The target was a short-chain alcohol dehydrogenase from Pseudomonadota, and the starting design was a 67-residue minibinder.

Target sequence, possibly a single domain of the enzyme: MQRQKSGHIINTSSVAGHLVRPGGVVYSATKHAVRVISEGLRQEVKPFNIRSTIISPGAIKTELPDHISESDIAAGVKDFCDNFAIPADSFARCVVFAISQPDDVDINEILYRPTAQQL

Starting binder sequence: SRLRRLKAEMRRIRARIAGMRRSSPDDIIRVVSEHVRLMPRIEIAAPEEGATDWGEILSLFNIPIEN

The predicted pose of the binder on its target:
Amino acid sequence: MQRQKSGHIINTSSVAGHLVRPGGVVYSATKHAVRVISEGLRQEVKPFNIRSTIISPGAIKTELPDHISESDIAAGVKDFCDNFAIPADSFARCVVFAISQPDDVDINEILYRPTAQQL
Amino acid sequence: SRLRRLKAEMRRIRARIAGMRRSSPDDIIRVVSEHVRLMPRIEIAAPEEGATDWGEILSLFNIPIEN
Repeated sequence: MQRQKSGHIINTSSVAGHLVRPGGVVYSATKHAVRVISEGLRQEVKPFNIRSTIISPGAIKTELPDHISESDIAAGVKDFCDNFAIPADSFARCVVFAISQPDDVDINEILYRPTAQQL
Repeated sequence: SRLRRLKAEMRRIRARIAGMRRSSPDDIIRVVSEHVRLMPRIEIAAPEEGATDWGEILSLFNIPIEN
């Protein structure tokens, strides 16, 4: 995606990149850092005509192992894989929306939640 | 190891996404959905296995789409 190419980089953050909850501090710090790094990279790739979008989803359905360690990251991931989680194609549709914009439009962040998710 | 296998699978998915210049929106949705479903398994496995290569791991979570 360097010189003489156009392209689009999608950076995956989370609702946890916009808030902090007890027991999920390290996970939230990691996702906040993704957003900061992504903005820095967005500015650095401007000379190469590369677009950049942060997508910050709420709970997304995934398959988790039967046994999950008590790491702070694992707790943060599990907290967002609750019963109100929605299919992963919700994320993919946001990707399609962002990349389908005219070349002069650069969607830089999409933040969304399952409708049933309060935080 | 489980983490090494998950990382290899993610690299394969990212390669499929990178090659999708003229793919239909439905095909893009299908492959990107695979990426998003796999990501939390890596996020959980990496600390469990004591991974230290977090720069590489985080780079697997971005989705490069070529024009």

The site on the target combined a largely nonpolar helical face, from Ala88 to Ile99, with a strand spanning His8 to Thr12 and the stretch from Thr62 to Val77. The binder's second helix lay across the helical face and along that stretch, while its C-terminal strand paired with the target strand. All structures and binding effects described here were predicted by computation rather than measured.

## Variant 1: R37Q

As a variant of the starting design, R37Q was predicted to be a far stronger binder. In the binder's second helix, Arg37 had touched target Ala88 and made a backbone hydrogen bond with target Thr62. Glutamine kept only the Ala88 contact, while binder Asn62 settled against target Ile9. These changes did not readily explain so large a gain. The variant became the template, the design on which further substitutions were made.

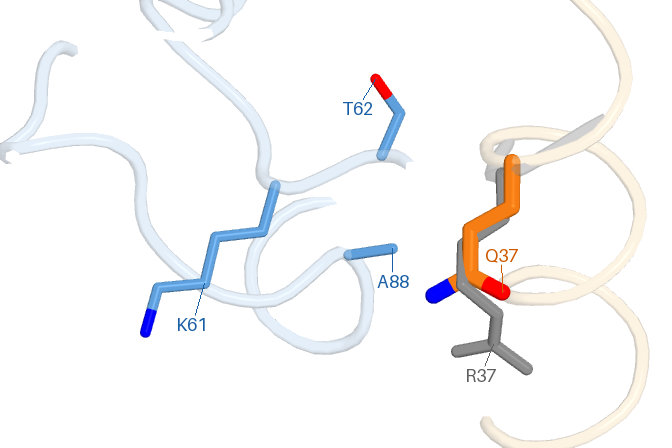
R37Q beside target Lys61, Thr62 and Ala88, with the old side chain in gray, the new in orange and target residues in blue. These views use one predicted model apiece and draw its polar contacts as dashes; the description keeps to bonds found in a majority of the models.

## Variant 2: I44R

Introducing I44R increased the predicted affinity. This second-helix position exchanged nonpolar contacts with target Ile68, Ala74 and Val77 for contact with target Asp66. Binder Gln37 gained a hydrogen bond to the backbone of target Lys61, and binder Asn62 left target Ile9 to hydrogen-bond with Asn11 and the Thr12 backbone. A polar side chain may have allowed a better seating of the binder. The substitution was carried forward.

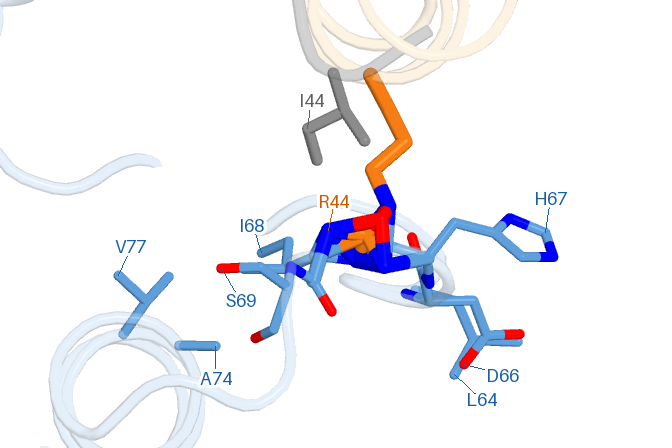
I44R with target Asp66, Ile68, Ala74 and Val77.

## Variant 3: E48N

Predicted affinity following E48N fell sharply relative to the template. Neither glutamate nor asparagine, late in the second helix, held a lasting contact with the target. However, binder Ile29 lost target Asp89, and binder Gln37 lost its hydrogen bond to target Lys61, suggesting an indirect effect. Glu48 was retained.

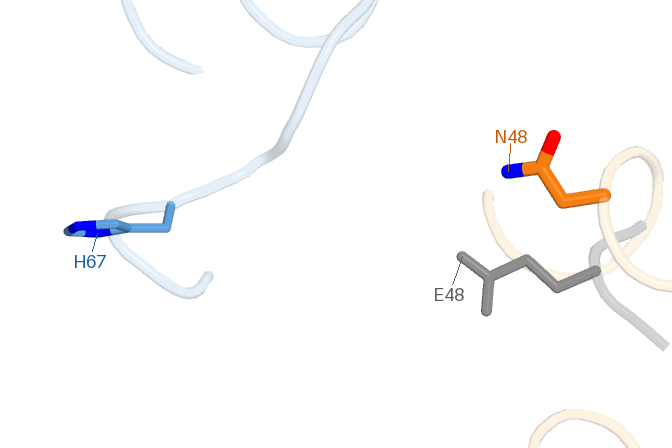
E48N near target His67.

## Variant 4: E66A

Modelling placed E66A far below the template. Neither side chain at this strand position engaged the target consistently. Elsewhere, binder Ile29 lost target Arg93, and binder Arg21 lost both its hydrogen bond to the backbone of target Ile99 and its presumably repulsive approach to target Arg51. These distant changes offered no clear explanation, and the substitution was discarded.

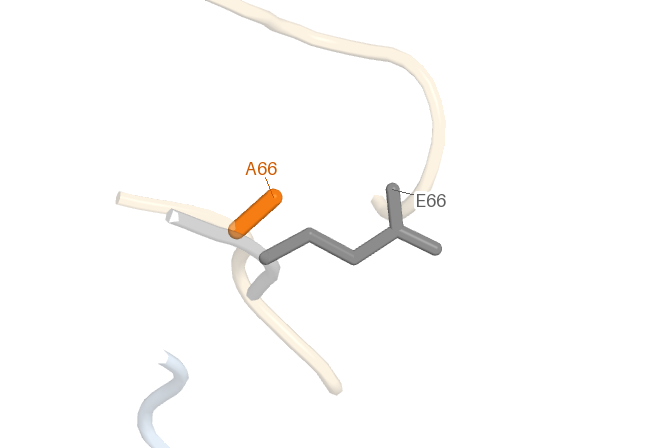
E66A, with no target residue near enough to be shown.

## Variant 5: P64F

With P64F engineered in, the binder was predicted to be a tighter partner. Proline in the binder's strand had only grazed target His8 and Ile9, whereas phenylalanine rested against both, as well as Lys5, Gly7 and Ile50. Binder Glu66 also reached target Lys5. The aromatic ring probably buried more surface, and removing proline may have favored a regular strand. P64F joined R37Q and I44R in the template.

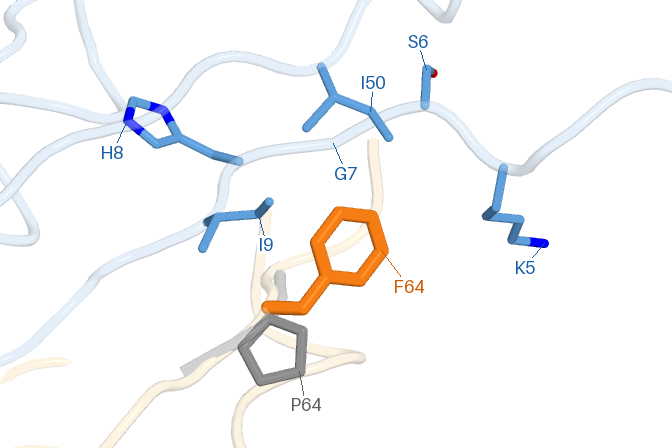
P64F among target Lys5, Gly7, His8, Ile9 and Ile50.

## Variant 6: Q37R

The reversion Q37R was predicted to bind about as well as the template. Glutamine had lain against target Glu63 and Ala88, while arginine only brushed Ala88. The large earlier advantage of glutamine thus seemed to depend on context, since positions 44 and 64 had changed in the meantime. Gln37 stayed.

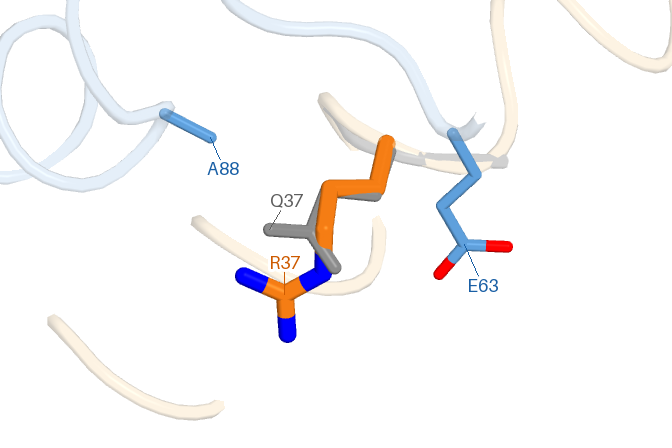
Q37R with target Glu63 and Ala88.

## Variant 7: I65A

Introducing I65A greatly decreased the predicted affinity. Alanine preserved the main-chain hydrogen bond between the binder's strand and target His8, but could not reach target Ile99 as isoleucine had. Binder Glu66 also lost target Lys5, and a new salt bridge from binder Glu43 to target Lys31 did not compensate. Strand pairing apparently needed hydrophobic support, and Ile65 was kept.

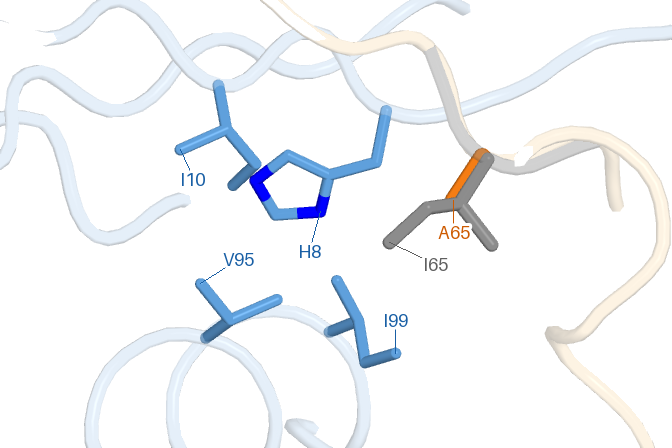
I65A with target His8, Ile10, Val95 and Ile99.

## Variant 8: I29A

Computed affinity dropped steeply following I29A. Early in the second helix, isoleucine had covered target Asp89, Ala92 and Arg93, whereas alanine scarcely reached Ala92. The neighboring binder Ile28 shifted from target Val96 to Ile99, and binder Arg21 lost its hydrogen bond. A methyl group was probably too small to hold this end of the helix in place, and the template was unchanged.

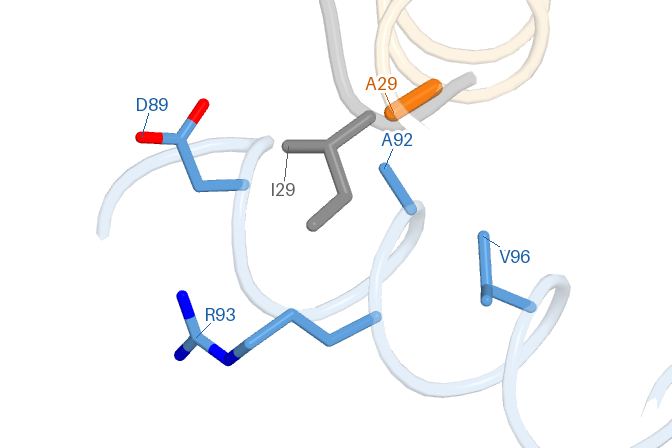
I29A facing target Asp89, Ala92, Arg93 and Val96.

## Variant 9: E66A

Tested again, now alongside Phe64, E66A was modelled as roughly level with the template. Glutamate had leaned on target Lys5, and alanine only skimmed Lys5, Ser6 and Gly7. Binder Phe64 may have secured the strand enough to make a previously costly substitution tolerable. It was not adopted.

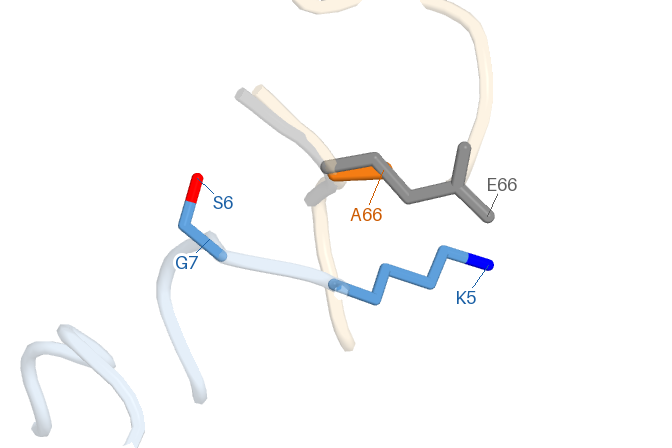
E66A beside target Lys5, Ser6 and Gly7.

## Variant 10: R41V

With R41V in its second helix, the binder was expected to be an essentially unchanged partner. A marginal contact with target Asp66 gave way to an equally marginal one with Leu64, consistent with a peripheral position. Binder Pro40 lost target Thr62, while binder Glu43 formed a salt bridge with target Lys31. The template kept Arg41.

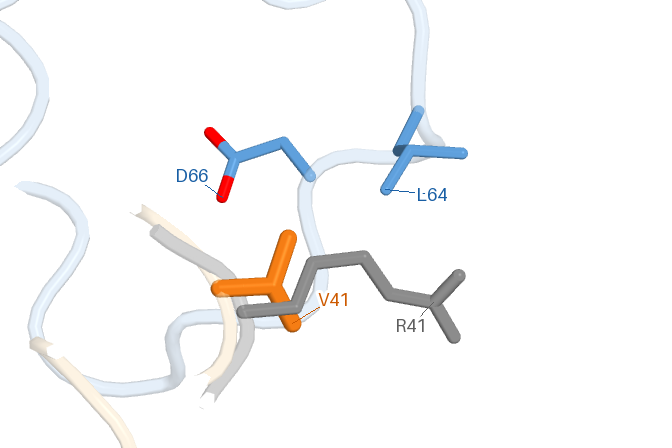
R41V near target Leu64 and Asp66.

## Variant 11: P40V

As a variant of the template, P40V was predicted to be about equally effective. Both residues sat against target Thr62. Binder Ser33 and Glu43 gained hydrogen bonds to the target's Asp89 backbone and Tyr27, respectively, while binder Ile29 lost Asp89. Either compact nonpolar residue seemed adequate at this point in the helix, and Pro40 remained.

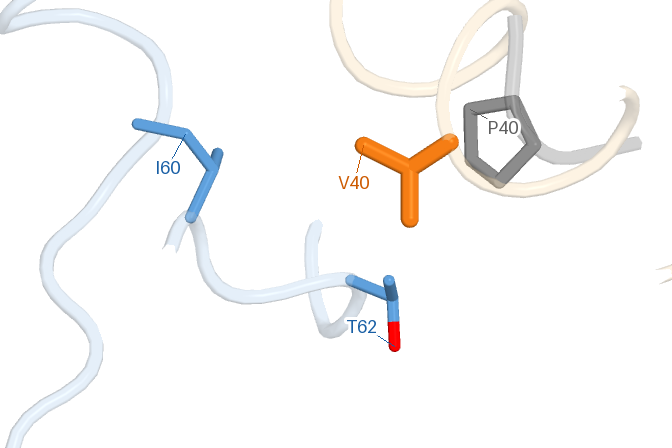
P40V with target Ile60 and Thr62.

## Variant 12: R44N

Introducing R44N left the predicted affinity about the same. In this template arginine made only glancing contact with target Pro65, and asparagine had no persistent partner. The earlier benefit of I44R therefore may have come from replacing isoleucine with a polar residue, more than from positive charge. Arg44 was retained.

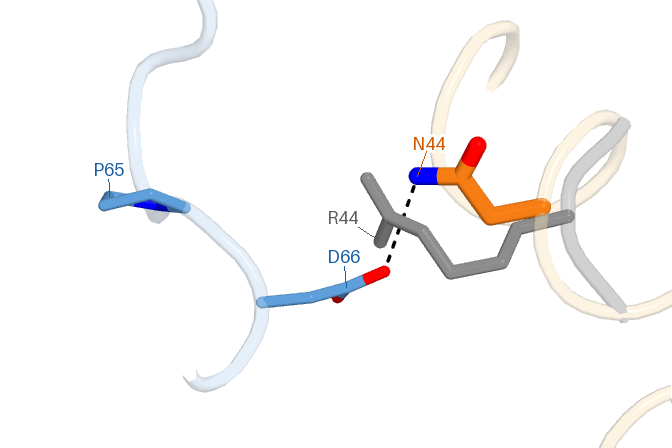
R44N near target Pro65 and Asp66.

## Variant 13: I29Y

Relative to the template, predicted affinity decreased following I29Y. Tyrosine preserved the contacts with target Asp89, Ala92 and Arg93 and added a hydrogen bond to Asp89. However, binder Ile28 lost target Val96, and binder Arg22 replaced Arg21 beside target Ile99, forming a salt bridge with target Asp103. The ring probably filled the space better than alanine but disturbed its neighbors. Ile29 stayed.

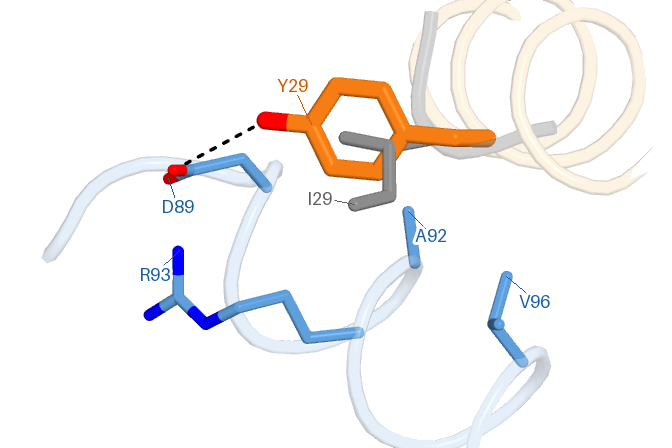
I29Y facing target Asp89, Ala92, Arg93 and Val96.

## Variant 14: E43R

The prediction for E43R fell far below that for the template. This second-helix glutamate had lightly touched target Tyr27, arginine found no stable contact, and binder Leu58 lost target Thr30. Because Glu43 had paired with target Lys31 in several other models, repulsion after charge reversal was a plausible cause, although the template itself lacked that salt bridge. The variant was set aside.

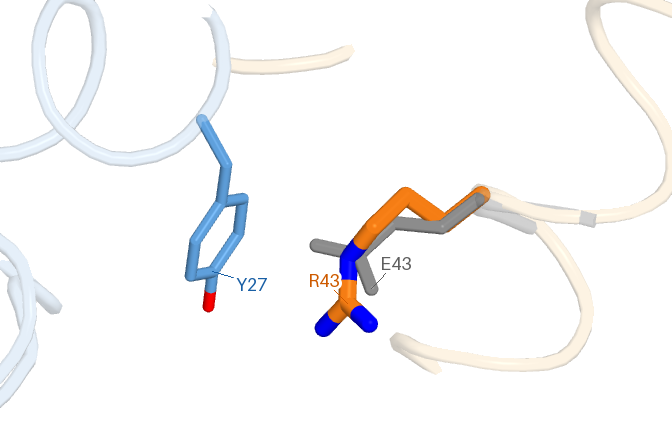
E43R near target Tyr27.

## Variant 15: V32T

Engineering V32T into the binder made it a looser partner in the model. From the second helix, valine had nestled against target Phe91, Ala92 and Val95, all of which threonine met only faintly. Binder Ile29 also lost target Asp89. As the two side chains are similar in shape, the penalty probably reflected placing a hydroxyl against a nonpolar patch. Val32 was kept.

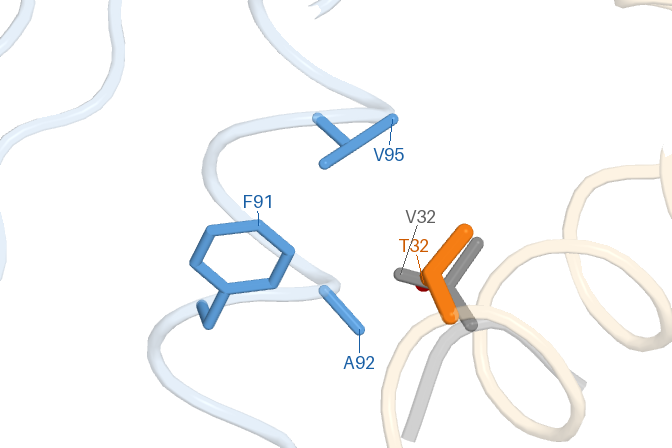
V32T against target Phe91, Ala92 and Val95.

## Variant 16: V36R

The V36R variant was computed to bind about as strongly as the template. One helical turn beyond binder Val32, arginine maintained valine's contacts with target Ala88 and Phe91 and extended to Ile60, while binder Glu43 paired with target Lys31. The aliphatic stem of arginine may have stood in for valine. The substitution was not carried forward.

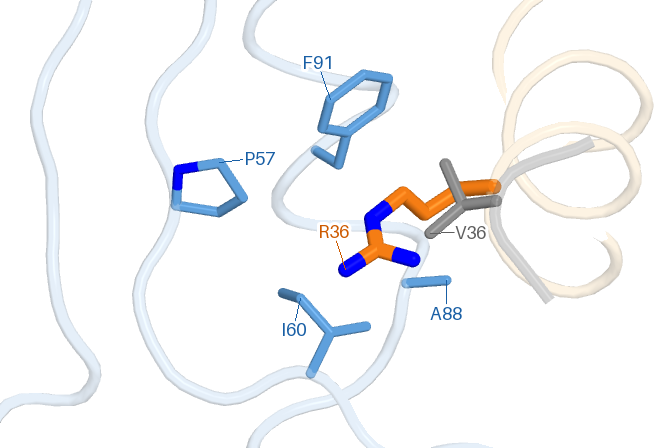
V36R with target Pro57, Ile60, Ala88 and Phe91.

## Variant 17: L58A

Introducing L58A lowered the predicted affinity. Leucine in the binder's third helix had rested on target Thr30, and alanine made no sustained contact. Shortening the side chain probably removed useful nonpolar packing, and Leu58 was retained.

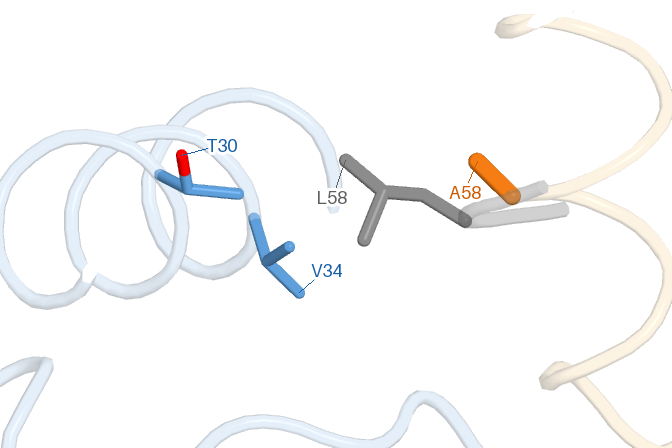
L58A near target Thr30 and Val34.

## The final design and the preferences of the site

The best design was variant 5, which carried R37Q, I44R and P64F and was predicted to bind far better than the starting design, with a confidently modelled interface.

Final binder sequence: SRLRRLKAEMRRIRARIAGMRRSSPDDIIRVVSEHVQLMPRIERAAPEEGATDWGEILSLFNIFIEN

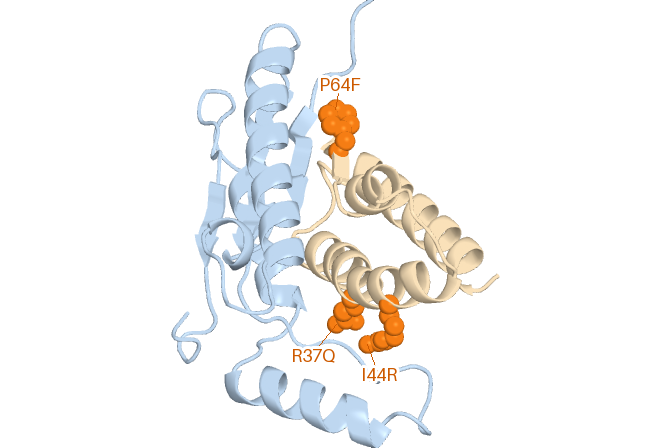
The final complex, with the target in pale blue, the binder in pale orange and the side chains introduced by R37Q, I44R and P64F as orange spheres.

The predictions favored a binder anchored by hydrophobic side chains in two main regions. Against the target's helical face, they favored a medium-sized aliphatic residue at binder position 29 and nonpolar valine at 32. Along the paired strand, they favored an aromatic ring at 64 and isoleucine at 65, reaching target Ile50 and Ile99, respectively. Binder Leu58 added support at target Thr30. Polar residues suited binder position 44, glutamine was at least as good as arginine at 37, and positions 36, 40 and 41 tolerated the single replacement tried at each.

The models disfavored trimming binder Ile29, Leu58 or Ile65 to alanine, enlarging position 29 to tyrosine, and adding a hydroxyl at 32. They also favored keeping Glu43, Glu48 and, in the absence of Phe64, Glu66, so sparse contact with this target did not mean that a binder residue could be freely replaced.